Student: Which surface of the target does this nanobody cover? The target is a rhodanese domain-containing protein from Pseudomonadota.

Target sequence: MRINSLLSLFALSALMAALPARAAEDTPNSIPGGTFVSVDQAKAQFDKGAVFVDARVAAEYAEKHIKGALNVPFKEEFPKVAKTGPGDKMDLGKLPADKNKVLVFYCNGSPCWKGYKGADQAIKAGYKKVSWFRDGMPAWEGKGLPTE

Starting nanobody: QVQLVESGGGSVQAGGSLRLSCAASGNISIISAYGWFRQGPGKEREGVASIRTGSGRTYYTDSVKGRFTISQDNAKNTIYLQMNSLKPEDTAMYFCAGWLMYETDDETEYLDEYWGRGTQVTVSS

Predicted structure:
């Protein structure tokens, strides 16, 4: 299959008209109503007492998570898409009741939509200070930052 | 080693119908769900419909409910998307996907994903 090399050559021609499906799979570097944070910016917020929210499944959280993070899994009806729908689920009751708390949502890095969608739902629920930590657990671990 | 091959795309007038097929081959016994996704011009990819291989339970995005039906034919290892009452907004590249997944009431985990190359659907007004 010559898809990658043909798509690269003809994607330059076709990008005048459309994006390839693979480019649509990664999470964005921004979030409406919230703040995108790098690993260094997430660490700065960690040092100031921000509440980290781990949107991954309980088994992943139990193995290792950002120190002090809450586990609030985001159930996705469809993977790898930004659009949410009625089949998506997150227990907002597990978030701090104070909607002025700084929340930092994360999951397993840039291909993982659970953290983005969790952050988006928190913003829509009225949380005022929501950060989207896109690079997530792999970046945090890669810098040797605190986990448990 | 799962292959998904879509067919049945094409051009149709608004109000018309098309049926997409997704032929699955290879190590498909590990697949626990199939779905149809679409990406329209200048839009992000979105989920359209999915079906659980064991229970047959189906899910649909709101914009297609009542118009589209996902189904499976286990004898032919083929997943269908029947699309009725088509609108210009349904114009998109349609992709078949399959995955091994873990699912409870509160969690999903998509362990492996397999994607077809897509089939174009164009709905003219």
């Amino acid at each position: 299959m010559r898809i990658n090399s043909l798509l690269s050559l003809f994607a330059l021609s076709a990008l005048m008209a459309a994006l390839p499906a693979r480019a649509a799979e990664d999470t964005p570097n921004s979030i409406p109503g919230g703040t995108f944070v790098s690993v260094d910016q997430a660490k700065a917020q960690f040092d100031k007492g921000a509440v980290f929210v781990d949107a991954r499944v309980a088994a992943e959280y139990a193995e290792k998570h950002i120190k002090g993070a809450l586990n609030v899994p985001f159930k996705e009806e469809f993977p790898k898409v930004a659009k949410t729908g009625p089949g998506d689920k997150m227990d907002l009751g597990k978030l701090p009741a104070d909607k002025n708390k700084v929340l930092v949502f994360y999951c397993n890095g840039s291909p993982c939509w659970k953290g983005y969608k969790g952050a988006d739902q928190a913003i829509k629920a009225g949380y005022k200070k929501v950060s989207w930590f896109r690079d997530g657990m792999p970046a945090w671990e890669g810098k040797g930052l605190p986990t448990e | 080693q799962v292959q998904l091959v879509e067919s049945g795309g094409g051009s149709v007038q608004a109000g018309g119908s098309l049926r997409l097929s997704c032929a699955a081959s290879g190590n498909i016994s590990i697949i626990s769900a199939y779905g149809w996704f679409r990406q329209g011009p200048g839009k992000e990819r979105e989920g359209v419909a999915s079906i659980r291989t064991g229970s047959g339970r189906t899910y649909y995005t709101d914009s297609v409910k009542g118009r589209f039906t996902i189904s499976q034919d286990n004898a032919k290892n083929t997943i269908y998307l029947q699309m009725n009452s088509l609108k210009p907004e349904d114009t998109a590249m349609y992709f078949c996907a399959g995955w091994l997944m873990y699912e409870t009431d509160d969690e999903t985990e998509y362990l492996d994903e397999y994607w077809g190359r897509g089939t174009q659907v164009t709905v003219s007004s």

Tutor: Mostly a long loop, from target Pro73 to Lys89, which mixes lysines, the acidic pair Glu76 and Glu77, and the nonpolar Phe78, Pro79 and Val81. The binder meets it with CDR3, CDR2 and part of the framework. Numbering runs sequentially along each chain rather than following an antibody scheme. All structures and outcomes here come from computed predictions, not measurements.

Student: How does D105F+D106F affect affinity for the target?

Tutor: Predicted affinity decreases, so the starting design stays. In CDR3, Phe105 keeps the backbone hydrogen bonds to target Lys75 and Lys89. Binder Asp106, however, gives up a salt bridge to Lys89 for a ring that only grazes target Pro73 and Lys75, and a framework contact with target Ala21 disappears. The lost charge pair is a plausible cause, though the mutations are not separated.

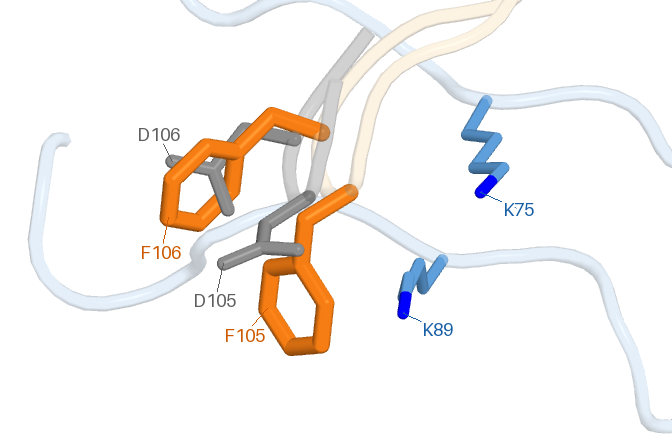
D105F+D106F beside target Lys75 and Lys89, with old side chains in gray, new ones in orange and target residues in blue. In every panel, a dashed line is a polar contact in that particular model; the text counts only contacts that most of the models share.

Student: Could you say whether the binder attaches better after T108I?

Tutor: Yes, it is predicted to attach better, and this becomes the best design so far. Like threonine, CDR3 Ile108 rests against target Lys75 and makes a backbone hydrogen bond to target Lys114. The hydrogen bond to the target's Glu76 backbone goes, as do binder Glu109's salt bridge to Lys114 and binder Phe37's contact with target Pro79. These losses don't explain a gain; perhaps isoleucine better suits the hydrocarbon stem of Lys75.

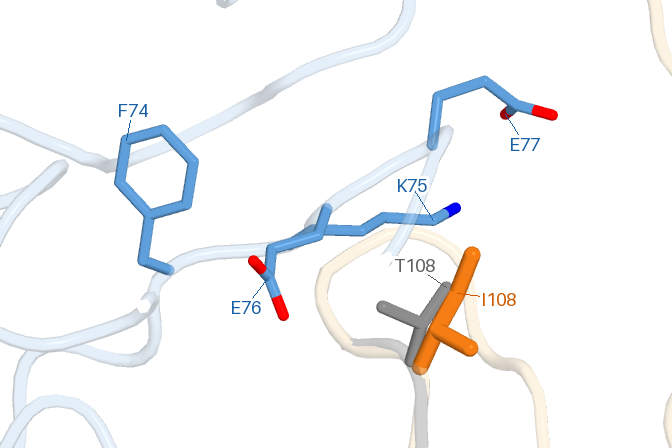
T108I with target Phe74, Lys75, Glu76 and Glu77.

Student: Would you keep the G54R+E109Y variant or drop it?

Tutor: Keep it; modelled binding improves, and both mutations join T108I. Position 54 in CDR2 has no lasting target contact as either residue. In CDR3, Tyr109 still touches target Val57 but removes a negative charge close to target Glu60, while binder Glu107 loses contact with target Pro73. Relief of repulsion may be the reason, although a contribution from Arg54 can't be excluded.

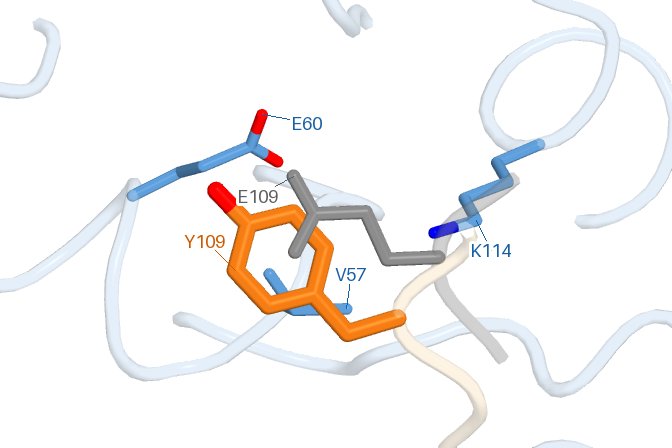
E109Y with target Val57, Glu60 and Lys114.

Student: Would D105Y hurt how this binder sticks?

Tutor: No, the prediction shows no real effect, and Asp105 stays. Tyrosine preserves the backbone hydrogen bonds to target Lys75 and Lys89 and also leans against Lys89, with no evident benefit.

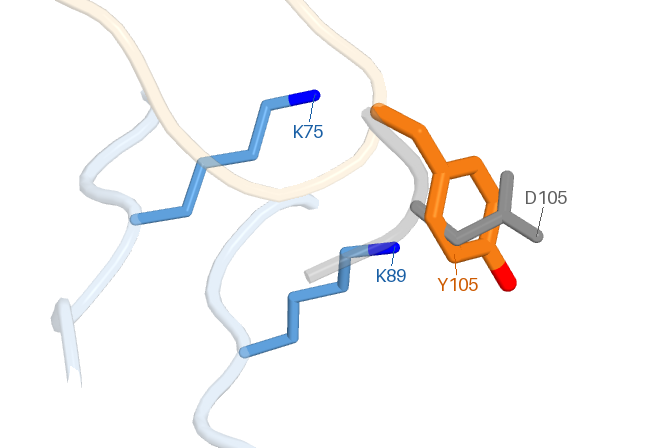
D105Y with target Lys75 and Lys89.

Student: What verdict would you give D105E?

Tutor: Neutral; computed binding is flat, so it isn't adopted. The longer acid reaches target Lys89 for a salt bridge, and the backbone bonds persist. Since aspartate, tyrosine and glutamate fare alike, this position seems to work mainly through its backbone.

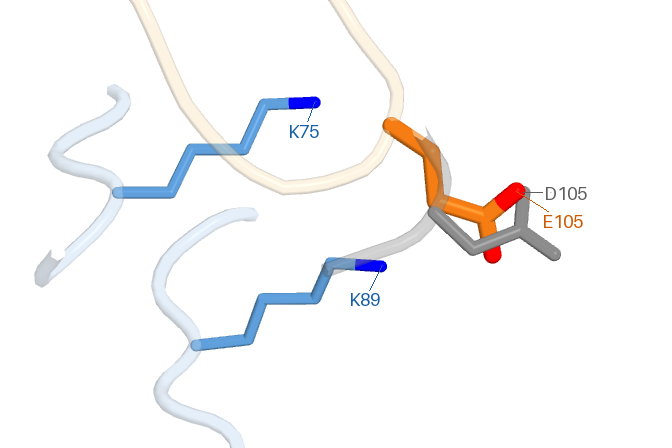
D105E with target Lys75 and Lys89.

Student: Evaluate the effect of E113D on affinity.

Tutor: No discernible effect is predicted, and Glu113 stays. This CDR3 glutamate lies against target Lys80 and forms a salt bridge with it. The shorter aspartate loses the packing, keeps the bridge and adds another to target Arg22, changes that may cancel out.

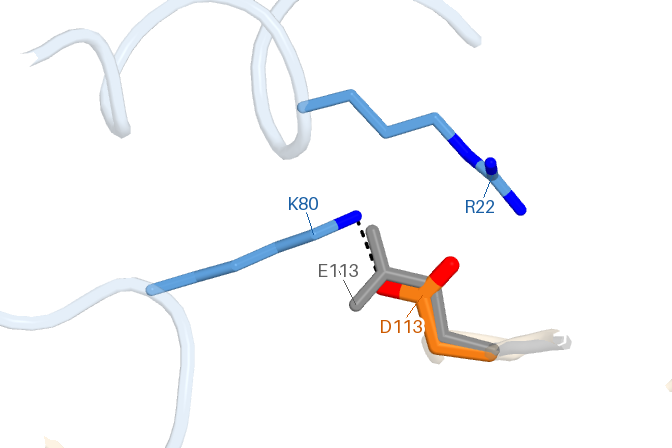
E113D with target Arg22 and Lys80, the earlier binder overlaid on the variant's pose.

Student: Does the binder attach better after Y110K?

Tutor: No, it is predicted to attach far less well, so Tyr110 stays. That CDR3 tyrosine hydrogen-bonds to the backbone of target Glu76 and Glu77 and sits against Pro79. Lysine finds no stable partner, the binder shifts, and its Glu103 loses hold of target Lys75. A flexible cation apparently can't replace a rigid ring with a well-placed hydroxyl, even near two acids.

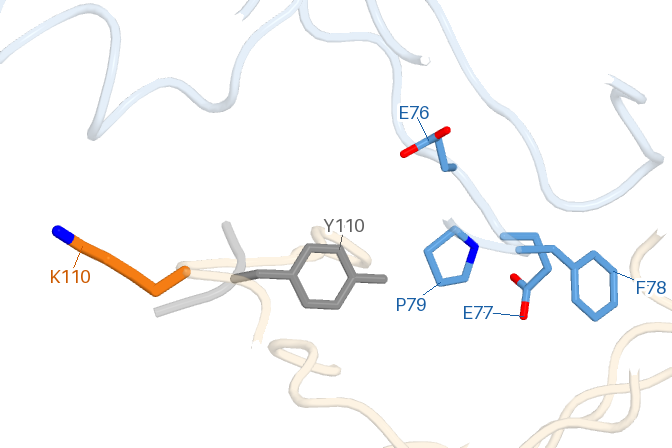
Y110K with target Glu76, Glu77, Phe78 and Pro79.

Student: Is E103R one to keep or drop?

Tutor: Drop it; predicted binding suffers greatly. Glu103 in CDR3 lies along target Lys75 and pairs with its charge, though it is also near target Glu77. Arginine settles on neither, and backbone hydrogen bonds from binder Thr104 to Lys75 and binder Asp105 to target Lys89 vanish. A positive charge beside Lys75 probably unsettles this whole stretch.

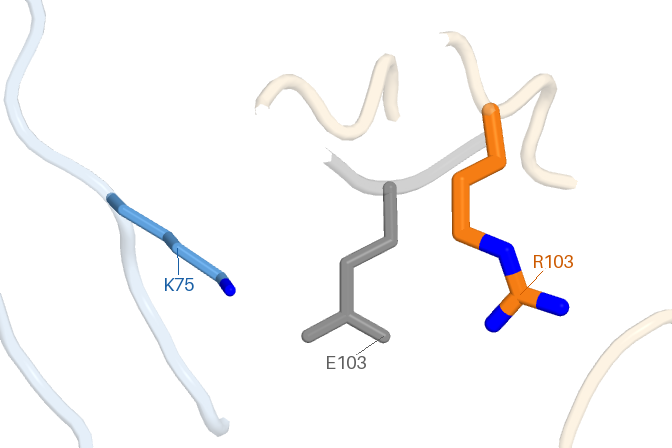
E103R with target Lys75.

Student: Would E113R hurt binding?

Tutor: Yes, it's predicted to hurt badly, and it is set aside. The variant can't be placed reliably on the target, so there are no new contacts to read. Glutamate and aspartate both pair with target Lys80, which suggests that arginine turns a useful attraction into repulsion.

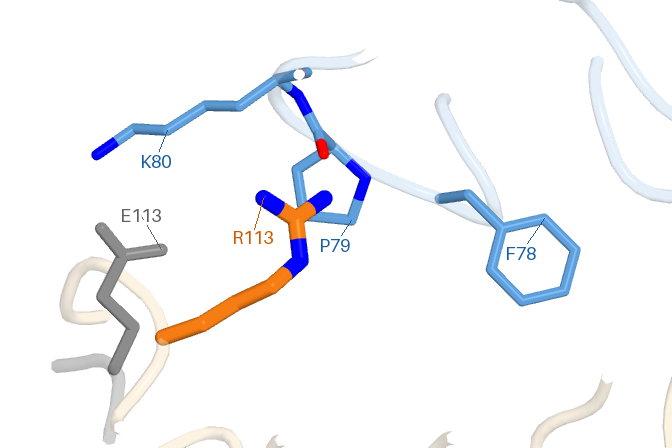
E113R overlaid on the earlier pose, with target Phe78, Pro79 and Lys80.

Student: What is your verdict on S50I?

Tutor: Unfavourable; modelled binding falls sharply, so Ser50 stays. This CDR2 serine hydrogen-bonds to target Glu77 and touches Phe78. With isoleucine the binder docks differently, putting that side chain against target Ala59, Ala62 and Glu63. A bulky, branched residue with no hydroxyl probably doesn't fit the original site.

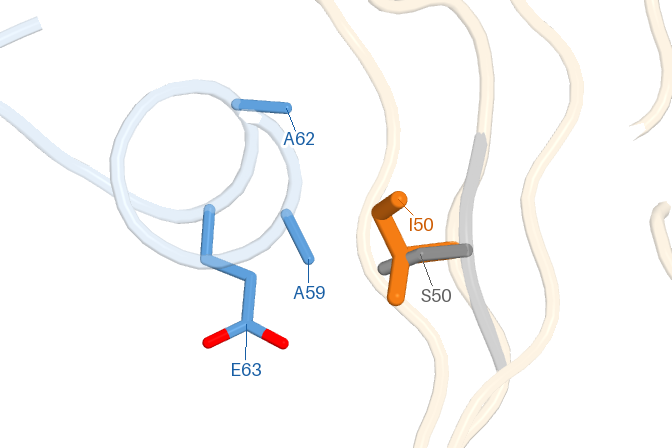
S50I with target Ala59, Ala62 and Glu63, the earlier binder overlaid on the variant's pose.

Student: What does Y110D do to affinity?

Tutor: Predicted affinity decreases steeply, and the mutation is dropped. Aspartate loses tyrosine's contacts, instead touching target Asn108 and Cys112 and pairing with Lys114. It also sits near the target's acidic Glu60 and Glu76, and binder Glu103 again lets go of target Lys75. Repulsion may contribute, but since both charges fare poorly here, losing the tyrosine is the likelier shared cause.

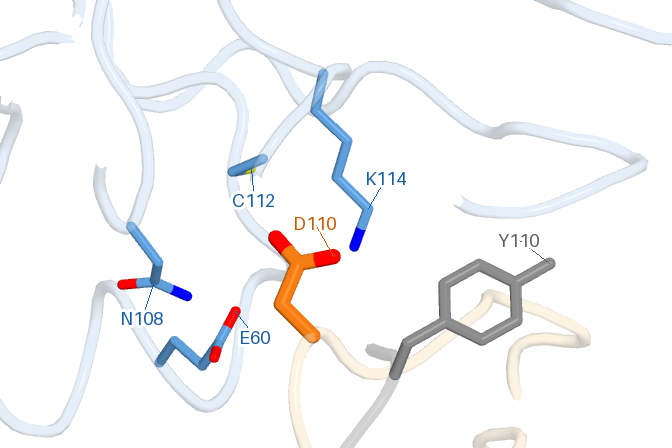
Y110D with target Glu60, Asn108, Cys112 and Lys114, the earlier binder overlaid on the variant's pose.

Student: Could you say whether A33K makes it attach better?

Tutor: Yes, it is expected to attach better, and A33K joins the best design so far. Ala33 in CDR1 has no regular target contact, whereas lysine reaches target Glu77, forming a salt bridge and a hydrogen bond to its backbone. Binder Glu103 is no longer close to that acid, and binder Tyr59 gains contact with target Pro86. The long, positive side chain seems to give Glu77 a well-placed partner.

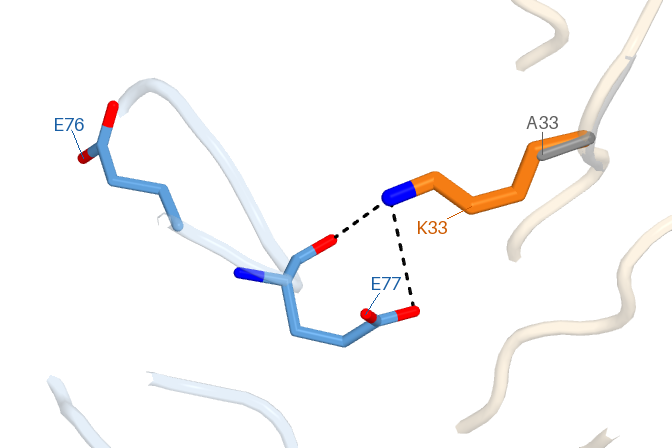
A33K with target Glu76 and Glu77, the earlier binder overlaid on the variant's pose.

Student: Would you keep or drop S50A+Y59F?

Tutor: Drop it; computed binding suffers. Each mutation removes a hydroxyl from CDR2. Ala50 still touches target Phe78 but can't hydrogen-bond to Glu77, while Phe59 stays against target Glu77 and Gly87 but loses Pro86. Either loss, or both, could be responsible.

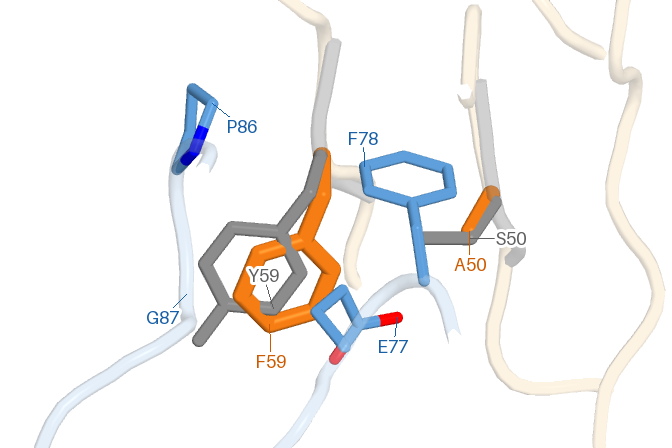
S50A+Y59F with target Glu77, Phe78, Pro86 and Gly87.

Student: Would D105N+I108Q hurt how it sticks?

Tutor: Yes, it's predicted to hurt, so neither is kept. Binder Asn105 holds the backbone bond to target Lys75 but loses the one to Lys89. Binder Gln108 still touches Lys75 and adds packing and a hydrogen bond with target Glu76, while binder Glu103 stops lying against Lys75. Threonine also bonds to that Glu76 backbone and trails isoleucine, so position 108 may prefer a nonpolar residue, but this pair can't establish that.

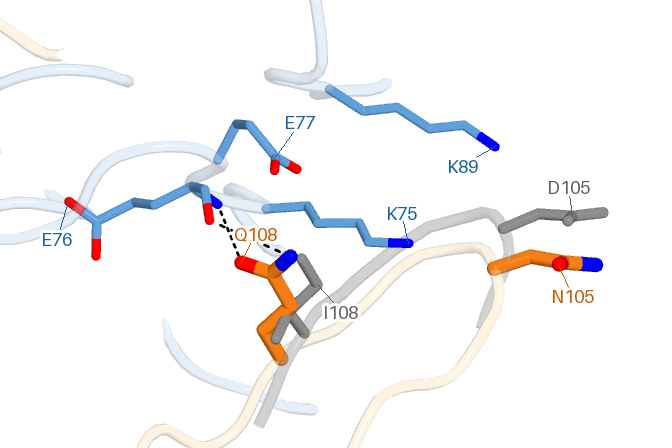
D105N+I108Q with target Lys75, Glu76, Glu77 and Lys89.

Student: How would you judge E103T+D106S?

Tutor: Unfavourable; predicted binding goes down, and both acids stay. The salt bridges from binder Glu103 to target Lys75 and binder Asp106 to target Lys89 disappear, and the small, neutral replacements hardly reach the target. That fits a need for acids opposite these lysines, without showing each one's share.

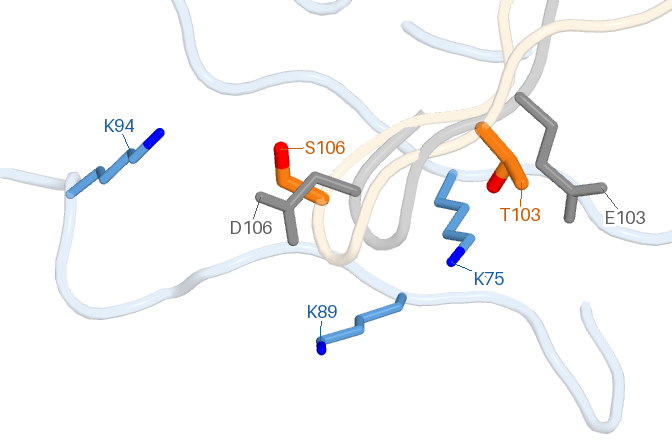
E103T+D106S with target Lys75, Lys89 and Lys94.

Student: Evaluate the effect of Y110M on affinity.

Tutor: Predicted affinity decreases greatly, so tyrosine stays. No trustworthy binding arrangement emerges. Methionine is hydrophobic but has neither a ring for target Pro79 nor a hydroxyl for the neighbouring backbone, so greasiness alone appears insufficient.

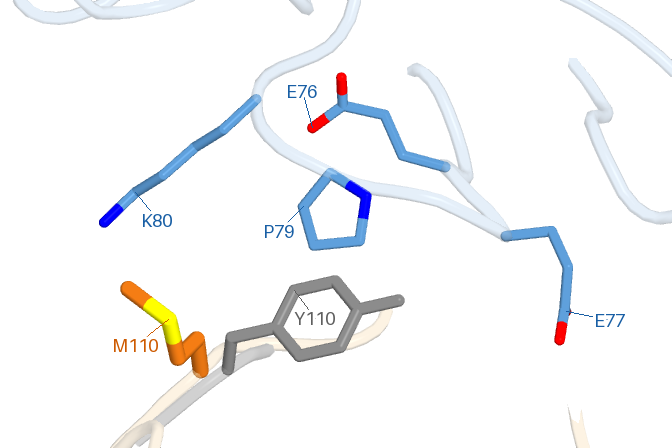
Y110M overlaid on the earlier pose, with target Glu76, Glu77, Pro79 and Lys80.

Student: Does it attach better after E107A?

Tutor: No, it is predicted to attach much less well, and Glu107 stays. This CDR3 glutamate rests on target Val57 and hydrogen-bonds to the backbone of Ala58, at the start of a target helix. Alanine's side chain can't make that bond, which may remove an anchor, but the variant's placement is too uncertain to confirm it.

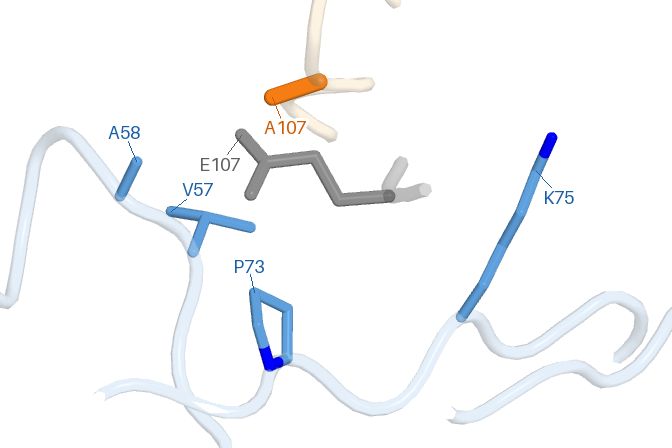
E107A overlaid on the earlier pose, with target Val57, Ala58, Pro73 and Lys75.

Student: Which design is best overall?

Tutor: The one carrying A33K+G54R+T108I+E109Y. It is predicted to bind far better than the start, with a confidently modelled interface.

Final sequence: QVQLVESGGGSVQAGGSLRLSCAASGNISIISKYGWFRQGPGKEREGVASIRTRSGRTYYTDSVKGRFTISQDNAKNTIYLQMNSLKPEDTAMYFCAGWLMYETDDEIYYLDEYWGRGTQVTVSS

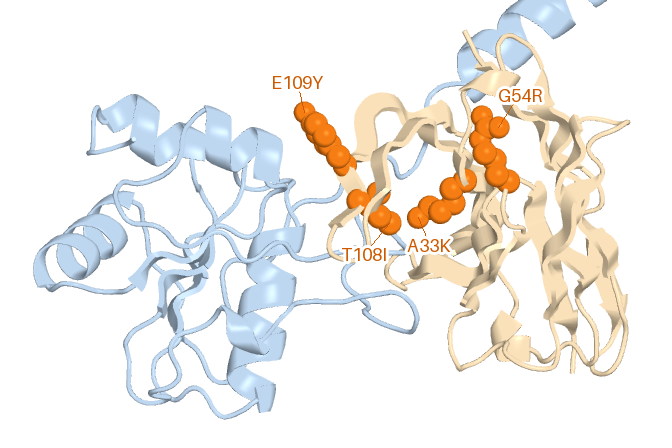
The final complex, with the target in pale blue, the binder in pale orange and side chains that differ from the start as orange spheres.

Student: What does this target want from a binder?

Tutor: The predictions favour charge matched site by site: acids at binder positions 103 and 113 for target Lys75 and Lys80, probably another at 106 for target Lys89, and lysine at 33 for target Glu77. They also favour binder Tyr110 and Glu107, which both combine packing with hydrogen bonds to the target's backbone, and a small hydroxyl-bearing residue at 50. Isoleucine suits 108, and an uncharged residue such as tyrosine seems to suit 109. Position 105 tolerates some variety, and Arg54 has no demonstrated role.

They argue against reversing the charge at binder 103 or 113, putting a bulky residue at 50, trimming Glu107 or replacing Tyr110. Nor do they reward every added contact: an extra salt bridge or ring at 105 leaves predicted binding where it was.